# Side-chain swaps in a nanobody against a PaaX-like protein

The target was the transcriptional repressor PaaX-like central Cas2-like domain-containing protein from the Parcubacteria group.

Target sequence: MLYRIDEIQLKKPTIWDKKWRLIMFDIPHNKKASRDALRAKLRQLDFYPLQKSVFVTPYPCEDEIDFIGSVFGVRSHILILSLPTFSEDGTWQNYFNLKKL

Starting nanobody, numbered sequentially: QVQLQESGGGLVAAGGSLRLSCAASGNISRINAMGWYRQAPGKERELVASILKTGLTIYADSVKGRFTISRDNAKNTVYLAMASLKPEDTAVYYCAAATFPDGVRYGGYRAVWDYWGQGTQVTVSS

Folding the sequences together gives this model.
């Protein structure tokens, strides 16, 4: 990722490191436009929605999320949590086509 | 400034049960996730279970079906109910909390578990 919000893309390594990244946010009501923009960008980048304020990806994304949060002015309202795989994550793996890798 | 206090560890026979507690105090308003990690001698610290402020729970495969994480919001306390304990569960168990970053933090995002308790020993005898 380099310089512009409209060109940002996640790197998608061919070998999955067996980690999930949860993107969680709690953006105050007075920043609703920024919250909606963040949610739309996460969908555009193919993050999977678990809840209104919780998204997941198998890909490394810390630098991209930091940039996105800075552009939308909500950096302090976003948290990334790294988790291992688990036996009931099949829906997530199917969405990201990880069983074909 | 978040303080985490674990309790409930001890010695228990295989097949037995134990409940760990982790009370959070201090500036707890920014906590969005809490969890339990464990570390056996000579091994890396590993996730056992986590619970988000939204209620979403995740369990390590090694404990799924035997352990239950839960939260009492009124007490700012997270519990780990441990059943069907095995000698392989012997470890120091650590409570952890993840908070939203402050707006003036230098650098990018980091590993998300910001606060840790001192740990409580669980020993499962065969």

All structures and binding effects described here were computed, and none was measured.

## CDR3 and the target's acidic helix

The first mutant combined T54->A in CDR2 with Y109->M in CDR3, and predicted affinity was essentially unchanged. Methionine kept the tyrosine's packing against the target's I65, D66, I78 and I80, but lacked its hydrogen bond to the backbone of R75. Alanine gave up a hydrogen bond to the target's Q51. Neither bond looked essential, and the starting design was retained.

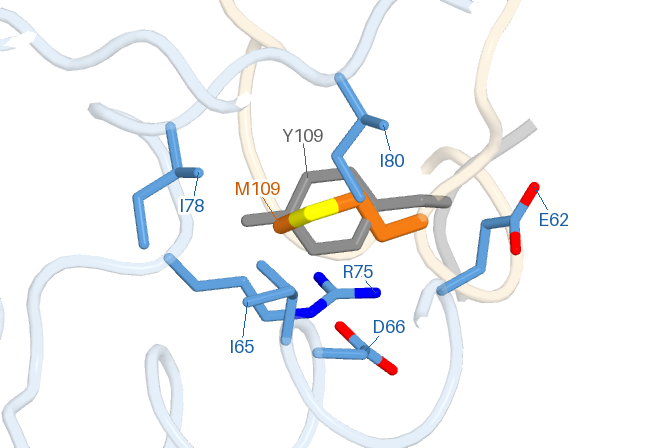
Y109->M near the target's I65, D66, I78 and I80, with the old side chain gray, the new one orange and target residues blue. Only one of the repeated predictions is pictured each time, with dashes for its possible hydrogen bonds; the discussion ignores those that don't recur across predictions.

With Y109->D and V112->D, both in CDR3, predicted affinity was much higher. D109 lost the tyrosine's packing and sat near the target's E62, a like charge, while position 112 still only grazed I80 and L81. However, the binder's R110 now packed against E62 and formed a salt bridge with D63 on the same helix. The gain may have come from the loop settling differently. Both swaps were carried forward.

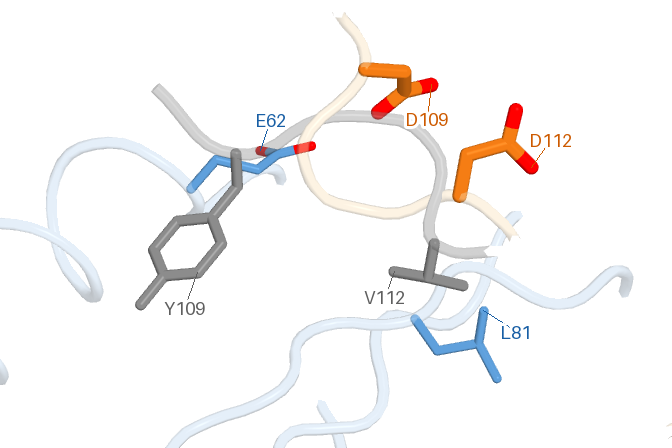
Y109->D and V112->D near the target's E62 and L81, with the old binder laid onto the new pose.

Next came N32->Y in CDR1 and R110->H in CDR3, a pair predicted to bind far worse than the best design so far. Tyrosine reached the target's M24, D26 and S53, improving on asparagine's faint contact. Histidine, though, packed on I80 and lost arginine's salt bridges to D63 and D66. Being shorter and mostly uncharged, it was probably a poor partner for those acids.

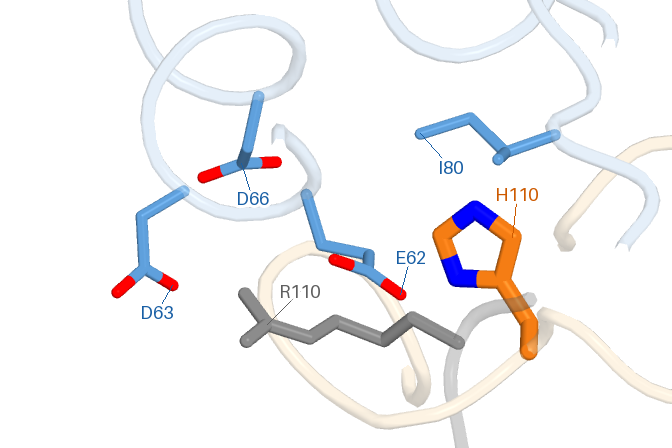
R110->H with the target's E62, D63, D66 and I80.

T54->L with R110->E came out far behind in the prediction. The complex could not be modelled reliably, so the new contacts were unknown. Glutamate would put a negative charge where arginine had paired with the target's D63 and D66, and leucine could not reproduce threonine's hydrogen bond to Q51. Either could have contributed.

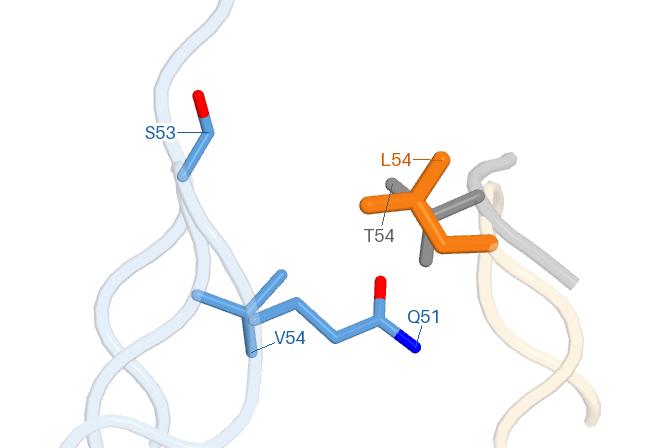
T54->L with the target's Q51, S53 and V54.

The CDR3 swaps P101->S and A111->G had a strongly negative predicted effect. Alanine had nestled against the target's E62, I80 and L81, with its backbone hydrogen-bonded to that of S82; glycine made no lasting contact. Serine only brushed the target's S76, where proline had packed. Both swaps allow more backbone freedom, which may have unsettled the loop.

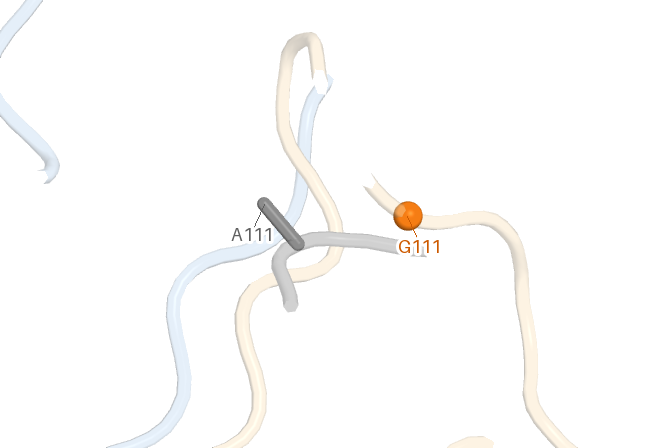
A111->G, with the old binder laid onto the new pose and no target residue close enough to draw.

## CDR1 and the face of the target's sheet

N32->G in CDR1 and Y106->M in CDR3 were together predicted to be helpful. Position 32 still barely reached the target's M24 and L79, and neither residue at 106 held a steady contact, so direct interactions did not explain the gain. Elsewhere, the binder's K53 formed a salt bridge with the target's D26, and its F100 added packing on M24, perhaps through a small shift of the loops. This mutant became the best design so far.

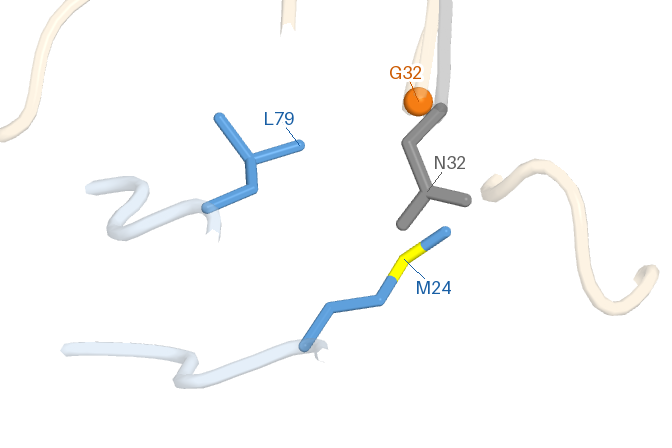
N32->G beside the target's M24 and L79.

Predicted affinity was lower with A33->L in CDR1 and P101->S in CDR3. Leucine packed against the target's L79 and L81, which alanine had hardly reached, but serine loosened proline's contact with R75 and S76. The extra hydrophobic contact may not have made up for losing a rigid proline, or may itself have crowded the interface.

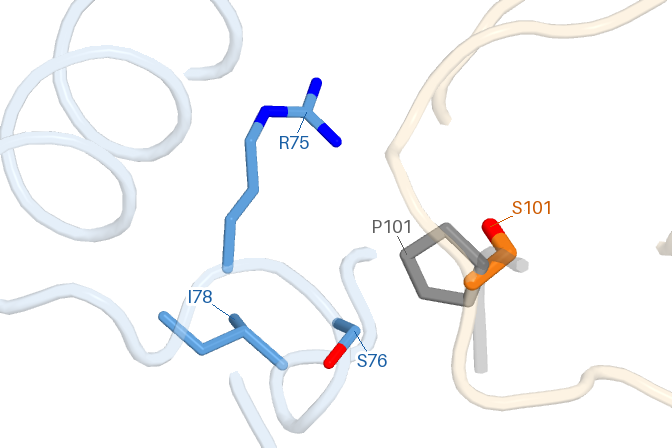
P101->S near the target's R75, S76 and I78.

## The CDR3 backbone and the strand around S82

The mutant carrying T54->V and A111->L was predicted to bind worse. Valine resembles threonine in shape but has no hydroxyl, and the hydrogen bond to the target's Q51 disappeared. Leucine still touched the target's E62 and I80, but lost L81 and the backbone bond to S82, and the binder's R110 lost its salt bridges. A bulky residue at 111 plausibly held the loop away from the strand.

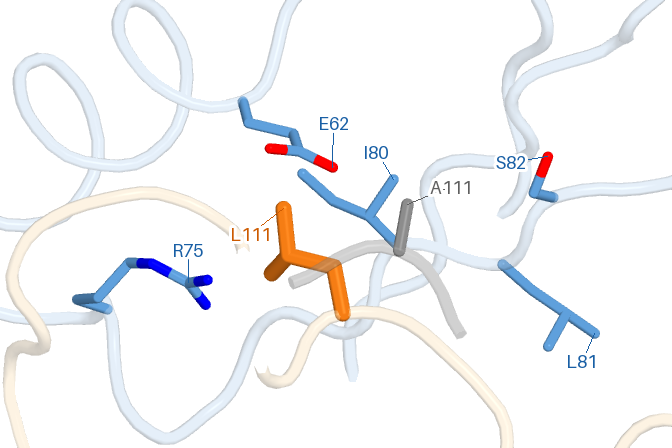
A111->L among the target's E62, R75, I80, L81 and S82.

Y59->K, beside CDR2, and D112->I came out behind in the prediction. Old and new side chains alike made only glancing contact, with the target's F86 at position 59 and with I80 and L81 at 112. Yet the binder's A111 lost its backbone bond to S82, and R110 its salt bridge to D63. D112 may therefore have helped by shaping the loop.

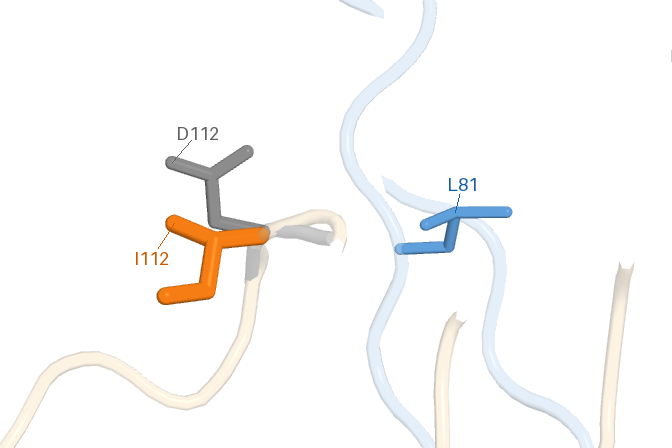
D112->I near the target's L81.

## The patch around the target's F25 and H77

Combining F100->T with A111->L was predicted to be very harmful. The binder's phenylalanine had covered a broad patch made of M24, F25, D26, H77, I78 and L79, which the small threonine merely skimmed in part. L111 had no stable contact, and R110 again lost its salt bridges. CDR3 appeared to have loosened at both sites.

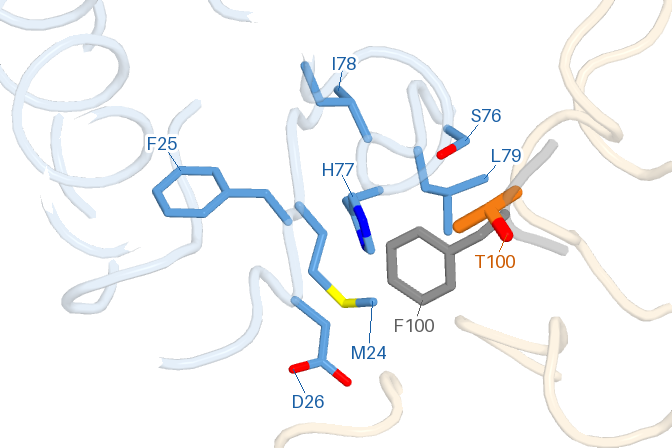
F100->T with the target's M24, F25, D26, H77, I78 and L79.

For G32->S and F100->P, the predicted effect was negative. Serine gained packing on the target's M24 and L79. Proline lay against S76, H77 and I78, but no longer reached M24, F25, D26 or L79. Its compact ring seemed unable to span the surface that phenylalanine had covered.

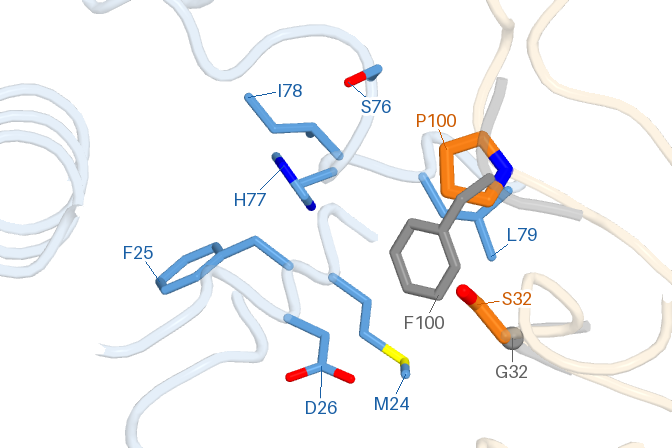
F100->P and G32->S near the target's M24, F25, D26 and S76 through L79.

K53->D in CDR2, paired with F100->M, lowered predicted affinity. Aspartate replaced lysine's salt bridge to the target's D26 with a close approach of like charges. Methionine kept H77, I78 and L79 but let go of M24, F25 and D26. Repulsion and reduced coverage were both plausible causes, and this mutant could not separate them.

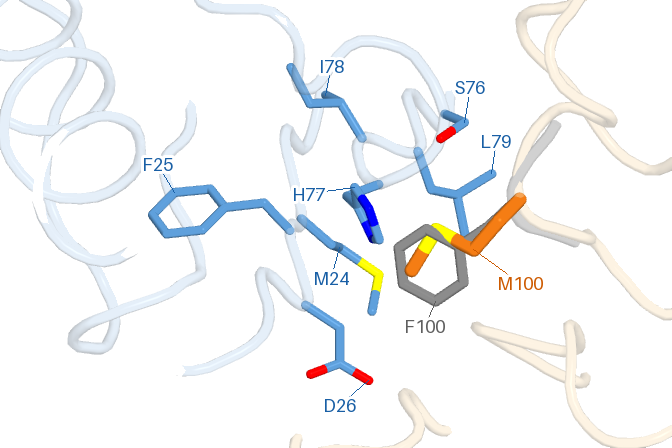
F100->M with the target's M24, F25, D26, H77, I78 and L79.

## Contacts along L79 to L81 and the neighbouring helix

The prediction put Y59->V with A98->N behind the best design so far. Valine lost tyrosine's faint contact with the target's F86. In CDR3, asparagine kept alanine's packing on L79, added L81 and hydrogen-bonded to the backbone of I80. Meanwhile the binder's F100 lost F25, its R110 lost D63 and its A111 lost E62, suggesting that the local gain came at the expense of the rest of the loop.

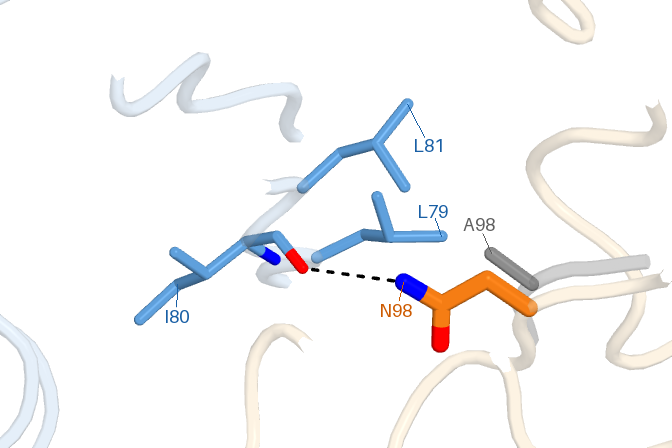
A98->N beside the target's L79, I80 and L81.

R110->Q and D112->V were predicted to be harmful. Glutamine hydrogen-bonded to the target's R21 and made a backbone bond with E62, but, being neutral, could not replace the salt bridges to D63 and D66. Valine barely met the target's I80, and the binder's A111 lost its bond to S82, as it had with isoleucine at 112. Charge pairing and loop shape may both have suffered.

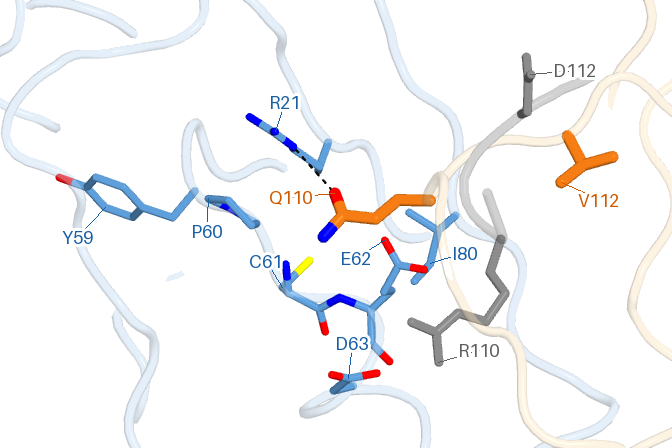
R110->Q and D112->V near the target's R21, E62, D63 and I80.

A mutant with A98->V and W113->Q, at opposite ends of CDR3, was predicted to bind worse. Valine packed on the target's L79 just as alanine had. Tryptophan had rested against L81, whereas polar glutamine found no steady partner, and the binder's R110 lost its bridge to D63. Removing the hydrophobic cover from L81 was one likely cost.

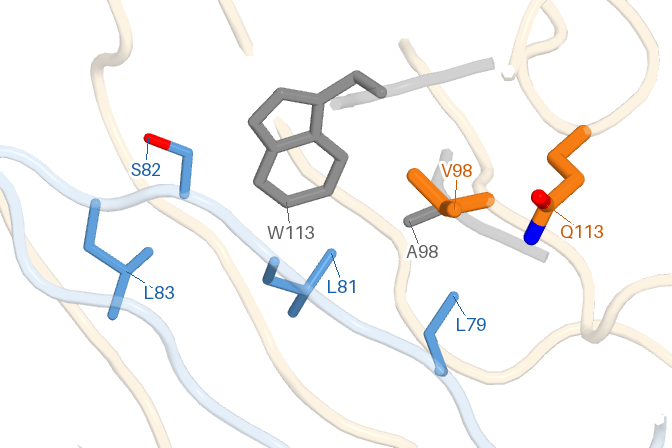
A98->V and W113->Q with the target's L79, L81, S82 and L83.

## CDR2 and the target's Q51

With T54->L and W113->M, predicted affinity was much lower. Methionine preserved contact with the target's L81. Leucine traded the Q51 hydrogen bond for packing on the target's M24, S53 and V54. Because the earlier mutant with alanine at 54 had been tolerated without that bond, leucine's bulk was a more likely problem, though the loss of tryptophan could also have mattered.

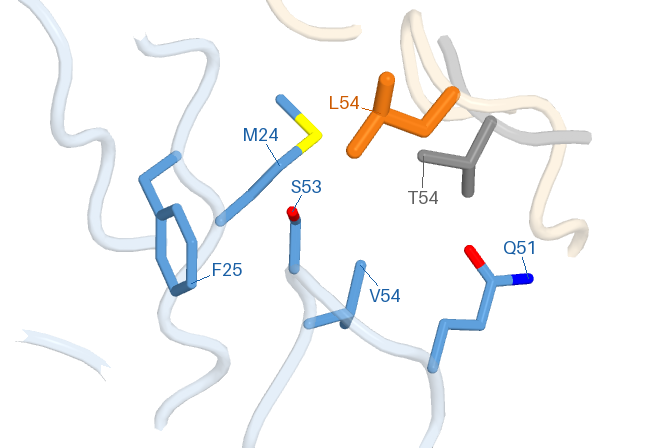
T54->L among the target's M24, F25, Q51, S53 and V54.

The CDR2 swaps S50->N and L56->D had a large negative predicted effect. Position 50 stayed at the fringe of the target's L83. Leucine had lightly touched the target's L50, Q51 and V54; aspartate hydrogen-bonded to Q51, while the binder's T54 lost its own bond to that residue. A charge beside hydrophobic residues may have been costly, but the contacts did not fully explain so large a drop.

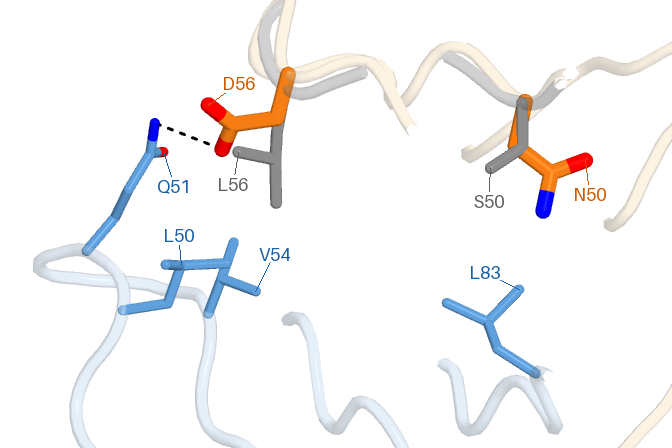
L56->D and S50->N near the target's L50, Q51, V54 and L83.

## What the target wants from a binder

The best design overall carried N32->G, Y106->M, Y109->D and V112->D. It was predicted to bind far better than the starting nanobody, with a confidently modelled interface.

Final sequence: QVQLQESGGGLVAAGGSLRLSCAASGNISRIGAMGWYRQAPGKERELVASILKTGLTIYADSVKGRFTISRDNAKNTVYLAMASLKPEDTAVYYCAAATFPDGVRMGGDRADWDYWGQGTQVTVSS

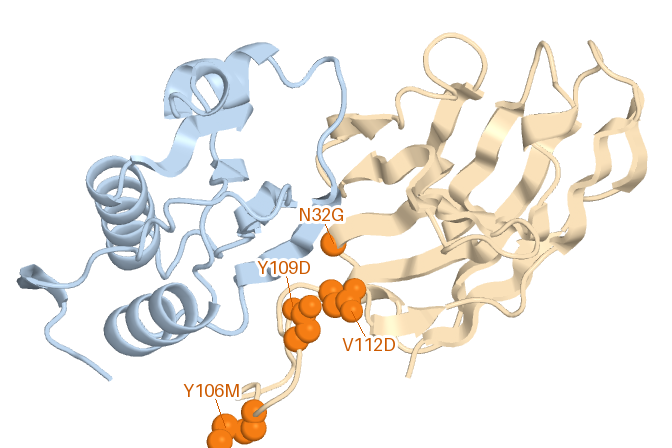
The final complex, with the target pale blue, the binder pale orange and side chains that differ from the start shown as orange spheres.

Every mutant changed a pair of residues, so preferences at single positions remain inferences. In CDR3, the predictions favor a broad aromatic residue at 100 for the patch around the target's F25 and H77, followed by proline at 101. They favor arginine at 110 facing the target's D63 and D66, alanine at 111 with its backbone bonded to S82, a small residue at 98 against L79, and tryptophan at 113 over L81. Aspartates at 109 and 112, glycine at 32 and methionine at 106 made little direct contact and may help through loop shape.

In CDR2, the predictions favor a positive charge at 53 opposite the target's D26 and a small residue at 54 beside Q51. Other contacts persisted but were never varied: the binder's L52 on the target's L22, M24 and V54, I58 on F86, and framework residues L47, D61 and K64 along the target's P84 to E88.

The predictions argue against removing the positive charge at binder positions 53 or 110, shrinking 100, placing leucine at 54 or 111, or making 112 hydrophobic. They also caution against trusting a new local contact, which often appeared in mutants that loosened the hold of R110 and A111 on the target.